# Side-chain swaps in a minibinder against corrinoid adenosyltransferase

The target is corrinoid adenosyltransferase from Chloroflexota.

Target sequence: MSPFYTKTGDDGTTGLLGNRRVDKSDLQIEVLGTLDELSASLGMARSLCIDPVKEDIKTIQVRIYEIMSEVAATPENIDRFSKINDACLMSLEDIIERYTEITKIPNEFILPGDTTSSAAISVARTISRRAERRLVELGKREKDFRGILVQYLNRLSSFLYILELHVLQGQASGDLSLAKKKEK

Starting binder: DDDEELERVLATVRALIDIFFGPNPEERDELQERLYRELRETEDSENRADLAADFLEFVFDRRFSSLN

None of these binders has been made or assayed, so every structure and every effect on binding is a prediction.

## Step 1: p.Arg8Phe + p.Phe60Ala

With p.Arg8Phe + p.Phe60Ala, the binder is predicted to bind worse than the starting design. Its Arg8, in helix 1, has no lasting contact with the target, whereas Phe60, in helix 3, rests against target Tyr65, Met68, Ser69 and Ala72. The variant cannot be placed reliably, so its contacts are unknown. Shrinking a phenyl ring to a methyl group plausibly leaves this largely nonpolar patch uncovered, although the two swaps cannot be judged separately. Neither is kept.

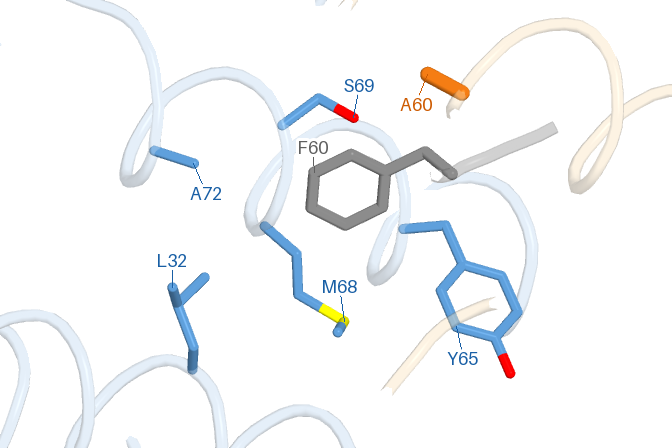
The p.Phe60Ala swap, with the old side chain in gray, the new one in orange, and target Leu32, Tyr65, Met68, Ser69 and Ala72 in blue. In every panel, a dashed line is a polar contact in that particular model; the description keeps to bonds found in a majority of the models.

## Step 2: p.Asp2Leu

Computed binding stays about level with p.Asp2Leu. At the start of the binder's first helix, neither aspartate nor leucine holds on to the target. A hydrophobic side chain probably offers little without a surface to bury itself against, and the starting design remains the best design so far.

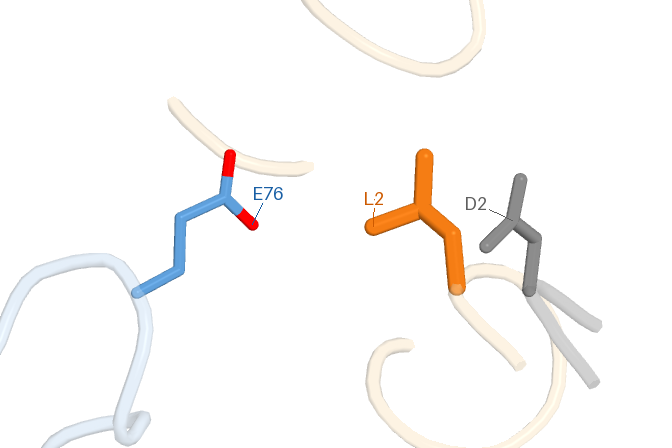
The p.Asp2Leu swap near target Glu76, with the old binder laid onto the new pose.

## Step 3: p.Phe20Asn + p.Arg63Tyr

The modelled interface deteriorates with p.Phe20Asn + p.Arg63Tyr. Beforehand, binder Phe20 in helix 1 lies against target Asp36 and Met68, and binder Arg63 in helix 3 forms a salt bridge with that same aspartate. Afterwards, no trustworthy pose emerges. Asparagine offers much less nonpolar surface than phenylalanine, and tyrosine lacks arginine's positive charge, so either swap could be responsible. Both are dropped.

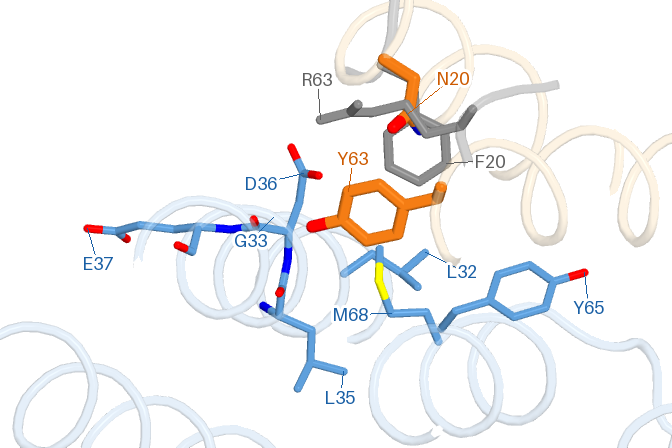
The p.Phe20Asn + p.Arg63Tyr variant laid onto the earlier design's pose, with target residues including Leu32, Asp36, Tyr65 and Met68.

## Step 4: p.Arg62Lys

The p.Arg62Lys swap is expected to leave affinity essentially unchanged. Position 62 of the binder lies in helix 3, but neither residue there engages the target, and the positive charge is preserved. Elsewhere, binder Ala53 comes to touch target Arg80, with no evident benefit. Arg62 stays.

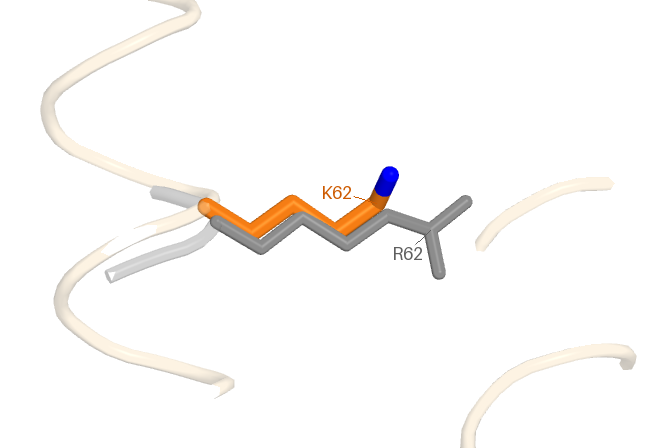
The p.Arg62Lys swap, with no target residue near enough to be drawn.

## Step 5: p.Phe64Ile

Computed binding goes up with p.Phe64Ile. Near the end of the binder's third helix, Phe64 sits against target Tyr65 and Met68. Isoleucine keeps the contact with Tyr65 but exchanges Met68 for Val62, and the binder shifts on the target.

Both side chains are hydrophobic, which suggests that the difference is one of shape: a compact, branched residue may let the helix settle more snugly than a broad ring does. Because the pose moves, some of the gain may arise away from position 64. This variant becomes the best design so far.

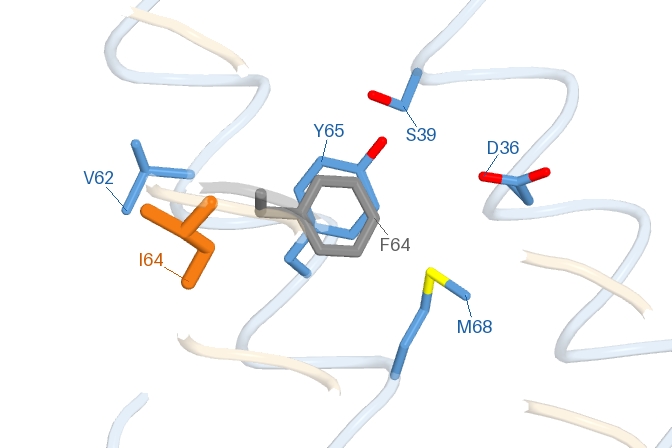
The p.Phe64Ile swap among target Asp36, Ser39, Val62, Tyr65 and Met68.

## Step 6: p.Ile64Tyr

The p.Ile64Tyr swap is predicted to destabilize the complex severely. The binder gives up the isoleucine that fits against target Val62 and Tyr65, and its position on the target becomes uncertain. Tyrosine brings back the bulk of phenylalanine and adds a hydroxyl group, which is costly to bury without a hydrogen-bonding partner. Taken together, the residues tried here suggest a site that prefers a compact, nonpolar side chain. Ile64 is retained.

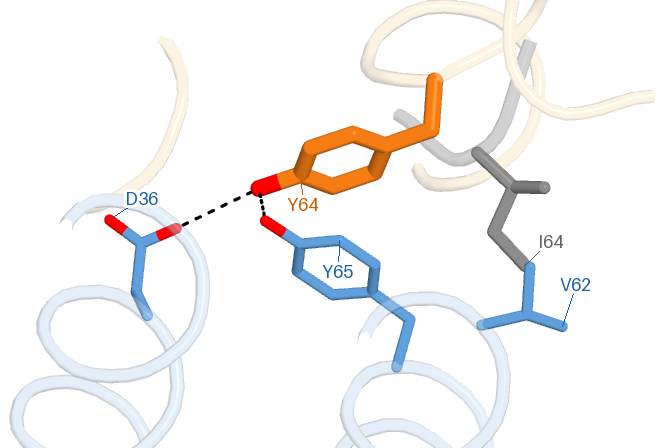
The p.Ile64Tyr swap beside target Asp36, Val62 and Tyr65.

## Step 7: p.Glu5Arg

The p.Glu5Arg swap is expected to enhance affinity. Binder Glu5, in helix 1, only grazes target Pro75 in the best design so far, and in the starting pose it lay near the like charge of target Glu76. Arginine reverses the charge and forms a salt bridge with Glu76, which sits in a loop.

Binder Ala49 also gains contact with Glu76, while binder Leu16 loses touch with target Leu32. Better charge matching along the loop is the likeliest explanation for the gain. Arg5 is carried forward together with Ile64.

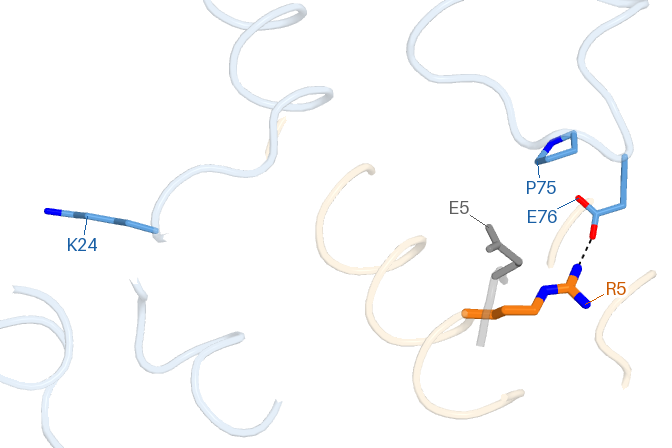
The p.Glu5Arg swap with target Lys24, Pro75 and Glu76.

## Step 8: p.Arg62Lys

Applied to the design carrying Arg5 and Ile64, p.Arg62Lys again makes no appreciable difference to computed binding. Neither side chain at this helix 3 position has a steady partner on the target. Binder Arg8 now lies near the similarly charged target Lys24, at no apparent cost. The swap is set aside.

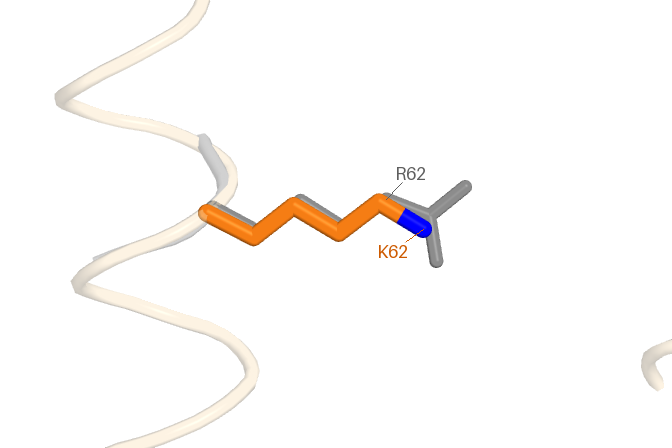
The p.Arg62Lys swap, with no target residue within drawing range.

## Step 9: p.Leu51Ala

With p.Leu51Ala, the binder is predicted to bind far worse. Neither leucine nor alanine at this helix 3 position makes steady contact with the target. Elsewhere, binder Val9, Leu16 and Phe20 gain contacts with target Thr74, Leu32 and Asp36, respectively, while binder Ala49 no longer packs against target Glu76, nor binder Leu67 against target Lys58.

These mixed changes do not explain so large a drop. One possibility is that Leu51 supports the binder's own fold, so that trimming it disturbs the helices that face the target. The leucine stays.

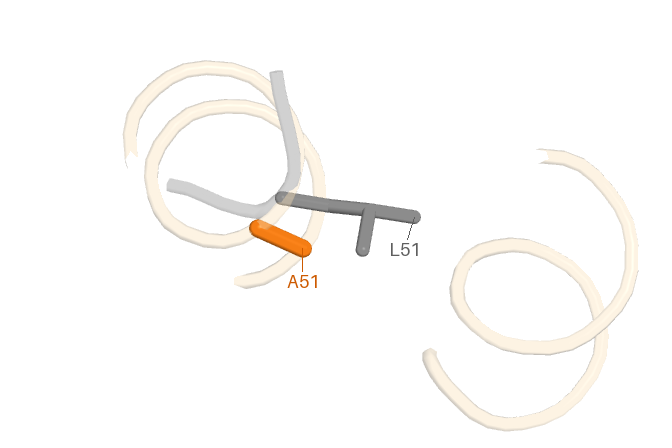
The p.Leu51Ala swap, with no target residue close enough to appear.

## Step 10: p.Arg63Met

The p.Arg63Met swap is expected to reduce affinity. In the best design so far, binder Arg63 has a different partner than it had at the start: it lies along target Tyr65 and hydrogen-bonds to it. Methionine preserves the packing but loses the hydrogen bond, and a regained contact between binder Leu16 and target Leu32 does not make up the difference. The arginine's polar tip therefore seems to contribute something that a long nonpolar chain cannot, and Arg63 remains.

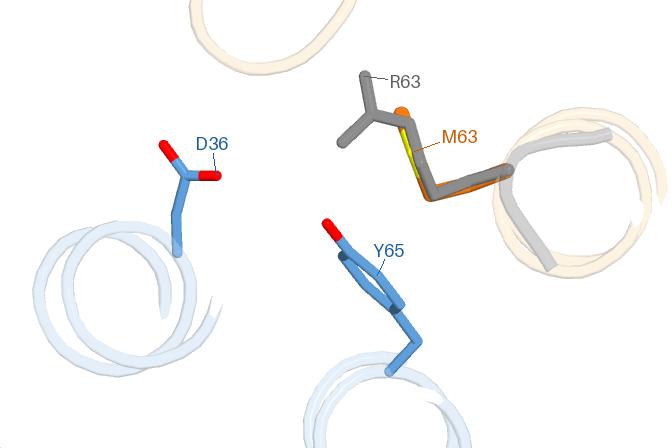
The p.Arg63Met swap next to target Asp36 and Tyr65.

## Step 11: p.Asp54Phe + p.Leu67Met

Computed binding falls sharply with p.Asp54Phe + p.Leu67Met. Both positions are in the binder's third helix. Asp54 forms a salt bridge with target Arg80, while Leu67 nestles among target Lys58, Gln61, Val62 and Tyr65 and makes a backbone hydrogen bond to Lys58.

The variant yields no dependable pose. Phenylalanine cannot form the salt bridge, which makes it the more obvious suspect, but the more flexible methionine may also fit less well than leucine. The pair is discarded with the cause unresolved.

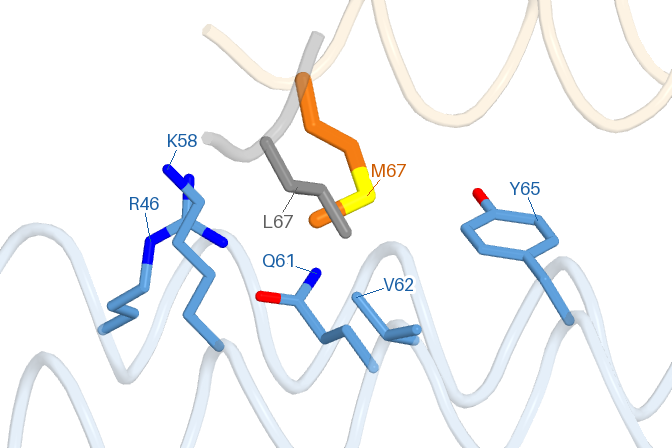
The p.Leu67Met swap amid target Arg46, Lys58, Gln61, Val62 and Tyr65.

## Step 12: p.Arg34Lys

The modelled interface is neither better nor worse with p.Arg34Lys. The position belongs to the binder's second helix, and neither residue there makes a lasting contact with the target. Exchanging one positive side chain for another outside the interface would be expected to matter little. Arg34 is left in place.

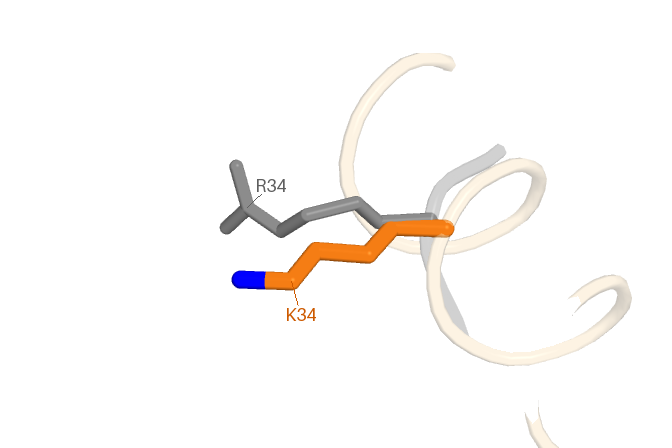
The p.Arg34Lys swap, with no target residue nearby to draw.

## Step 13: p.Asp3Tyr

With p.Asp3Tyr, the binder is predicted to bind about as well as the best design so far. Like its neighbor at position 2, this residue at the start of helix 1 has no steady hold on the target before or after the swap. The aromatic ring apparently finds nothing to settle against, and it is not adopted.

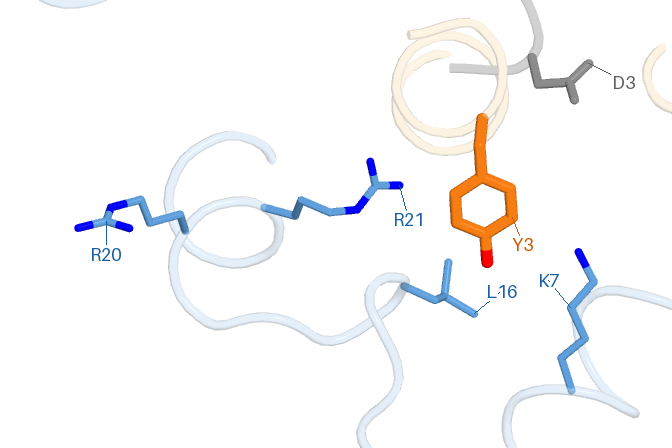
The p.Asp3Tyr swap with target Lys7, Leu16, Arg20 and Arg21.

## Step 14: p.Arg8Lys + p.Glu57Arg

The combination p.Arg8Lys + p.Glu57Arg is predicted to destabilize the complex greatly. Binder Arg8 by now hydrogen-bonds to target Gln28, which the shorter lysine only brushes. In helix 3, binder Glu57 forms a salt bridge with target Arg80 and leans on target Phe81. Arginine still touches Phe81, but it loses the bridge and brings a positive charge close to target Lys83.

Binder Leu16 and Phe20 pick up contacts with target Leu32 and Met68, respectively, and binder Leu67 parts from target Val62. Turning attraction into repulsion at position 57 is a plausible main cause, though the lost hydrogen bond may share the blame. Neither swap goes forward.

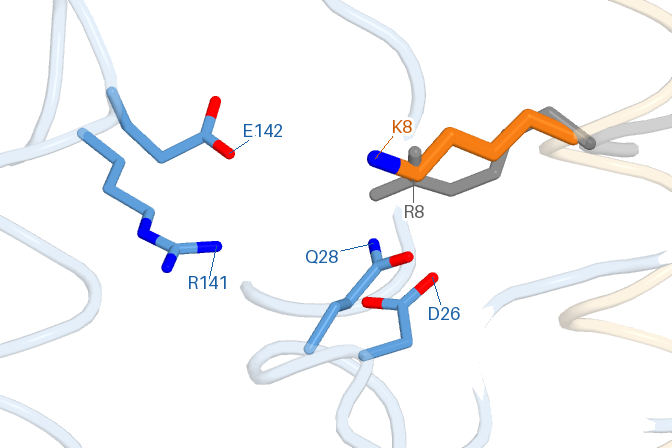
The p.Arg8Lys swap with target Asp26, Gln28, Arg141 and Glu142.

## Step 15: p.Leu56Met

Predicted affinity holds steady with p.Leu56Met. From the binder's third helix, methionine covers target Ala72, Ala73 and Phe81 just as leucine does, and binder Leu16 gains a contact with Ala72. This nonpolar patch seems to accept either of these similarly sized hydrophobic residues. With no clear gain, Leu56 stays.

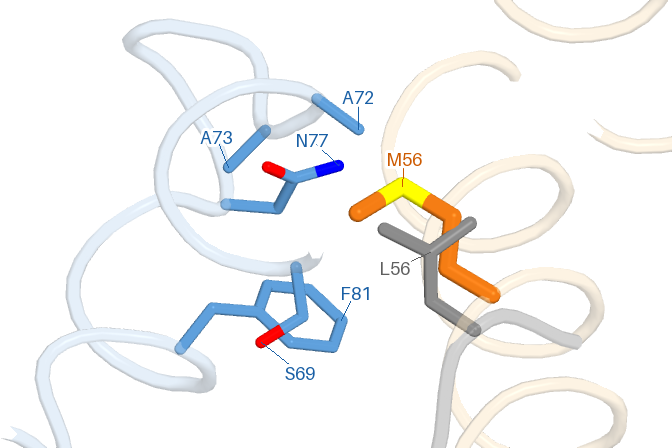
The p.Leu56Met swap against target Ser69, Ala72, Ala73, Asn77 and Phe81.

## Step 16: p.Thr12Ile + p.Ala53Ser

The modelled interface improves with p.Thr12Ile + p.Ala53Ser. In helix 1, binder Thr12 hydrogen-bonds to target Gln28 and touches target Ala72. Isoleucine gives up that bond but packs against both residues and reaches target Leu32 as well.

In helix 3, binder Ala53 rests on target Asn77, Arg80 and Phe81. Serine loses the Arg80 contact, keeps the others and adds a hydrogen bond to Asn77. Binder Ala49 also comes to lie against target Thr74. Broader nonpolar packing and the new polar contact could each help, and their shares cannot be separated. Both swaps are kept.

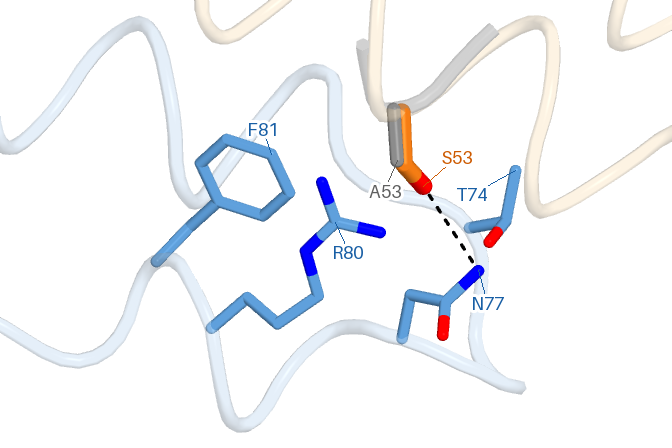
The p.Ala53Ser swap with target Thr74, Asn77, Arg80 and Phe81.

## The best design overall

The best design carries p.Glu5Arg + p.Thr12Ile + p.Ala53Ser + p.Phe64Ile. It is predicted to bind far better than the starting binder, and its interface is modelled with confidence.

Final binder: DDDERLERVLAIVRALIDIFFGPNPEERDELQERLYRELRETEDSENRADLASDFLEFVFDRRISSLN

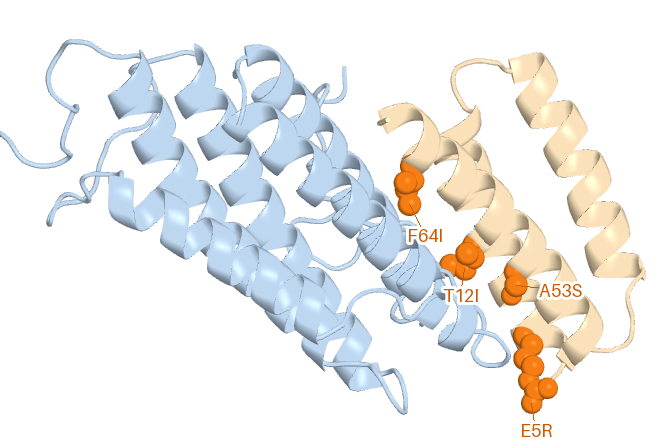
The whole final complex, with the target in pale blue, the binder in pale orange and the side chains that differ from the start as orange spheres.

## What this target wants from a binder

The predictions favor a hydrophobic stripe along binder helix 3: leucine or methionine at 56 against target Ala72, Ala73 and Phe81, Phe60 over target Tyr65, Met68 and Ser69, and compact Ile64 with Leu67 around target Val62 and Tyr65. From binder helix 1, Ile12, Ala15 and Ile19 cover the area around target Ile29 and Leu32, while Phe20 now meets target Tyr65.

Around this stripe, they favor matched polar groups. Binder Asp54 and Glu57 pair with target Arg80, binder Asp50 and Ser53 hydrogen-bond to target Asn77, and binder Arg8 and Arg63 do the same with target Gln28 and Tyr65, respectively. Arginine is preferred to glutamate at binder position 5, although its bridge to target Glu76 is not among the final model's steady contacts.

The predictions argue against an aromatic ring at binder position 64, methionine at 63 and alanine at 51, even though the last lies outside the interface. Removing the acids at 54 and 57 or the rings at 20 and 60 also looks risky, but those swaps were only tried alongside others. The swaps at binder positions 2, 3, 34 and 62, which have no steady partner on the target, offer no computed gain.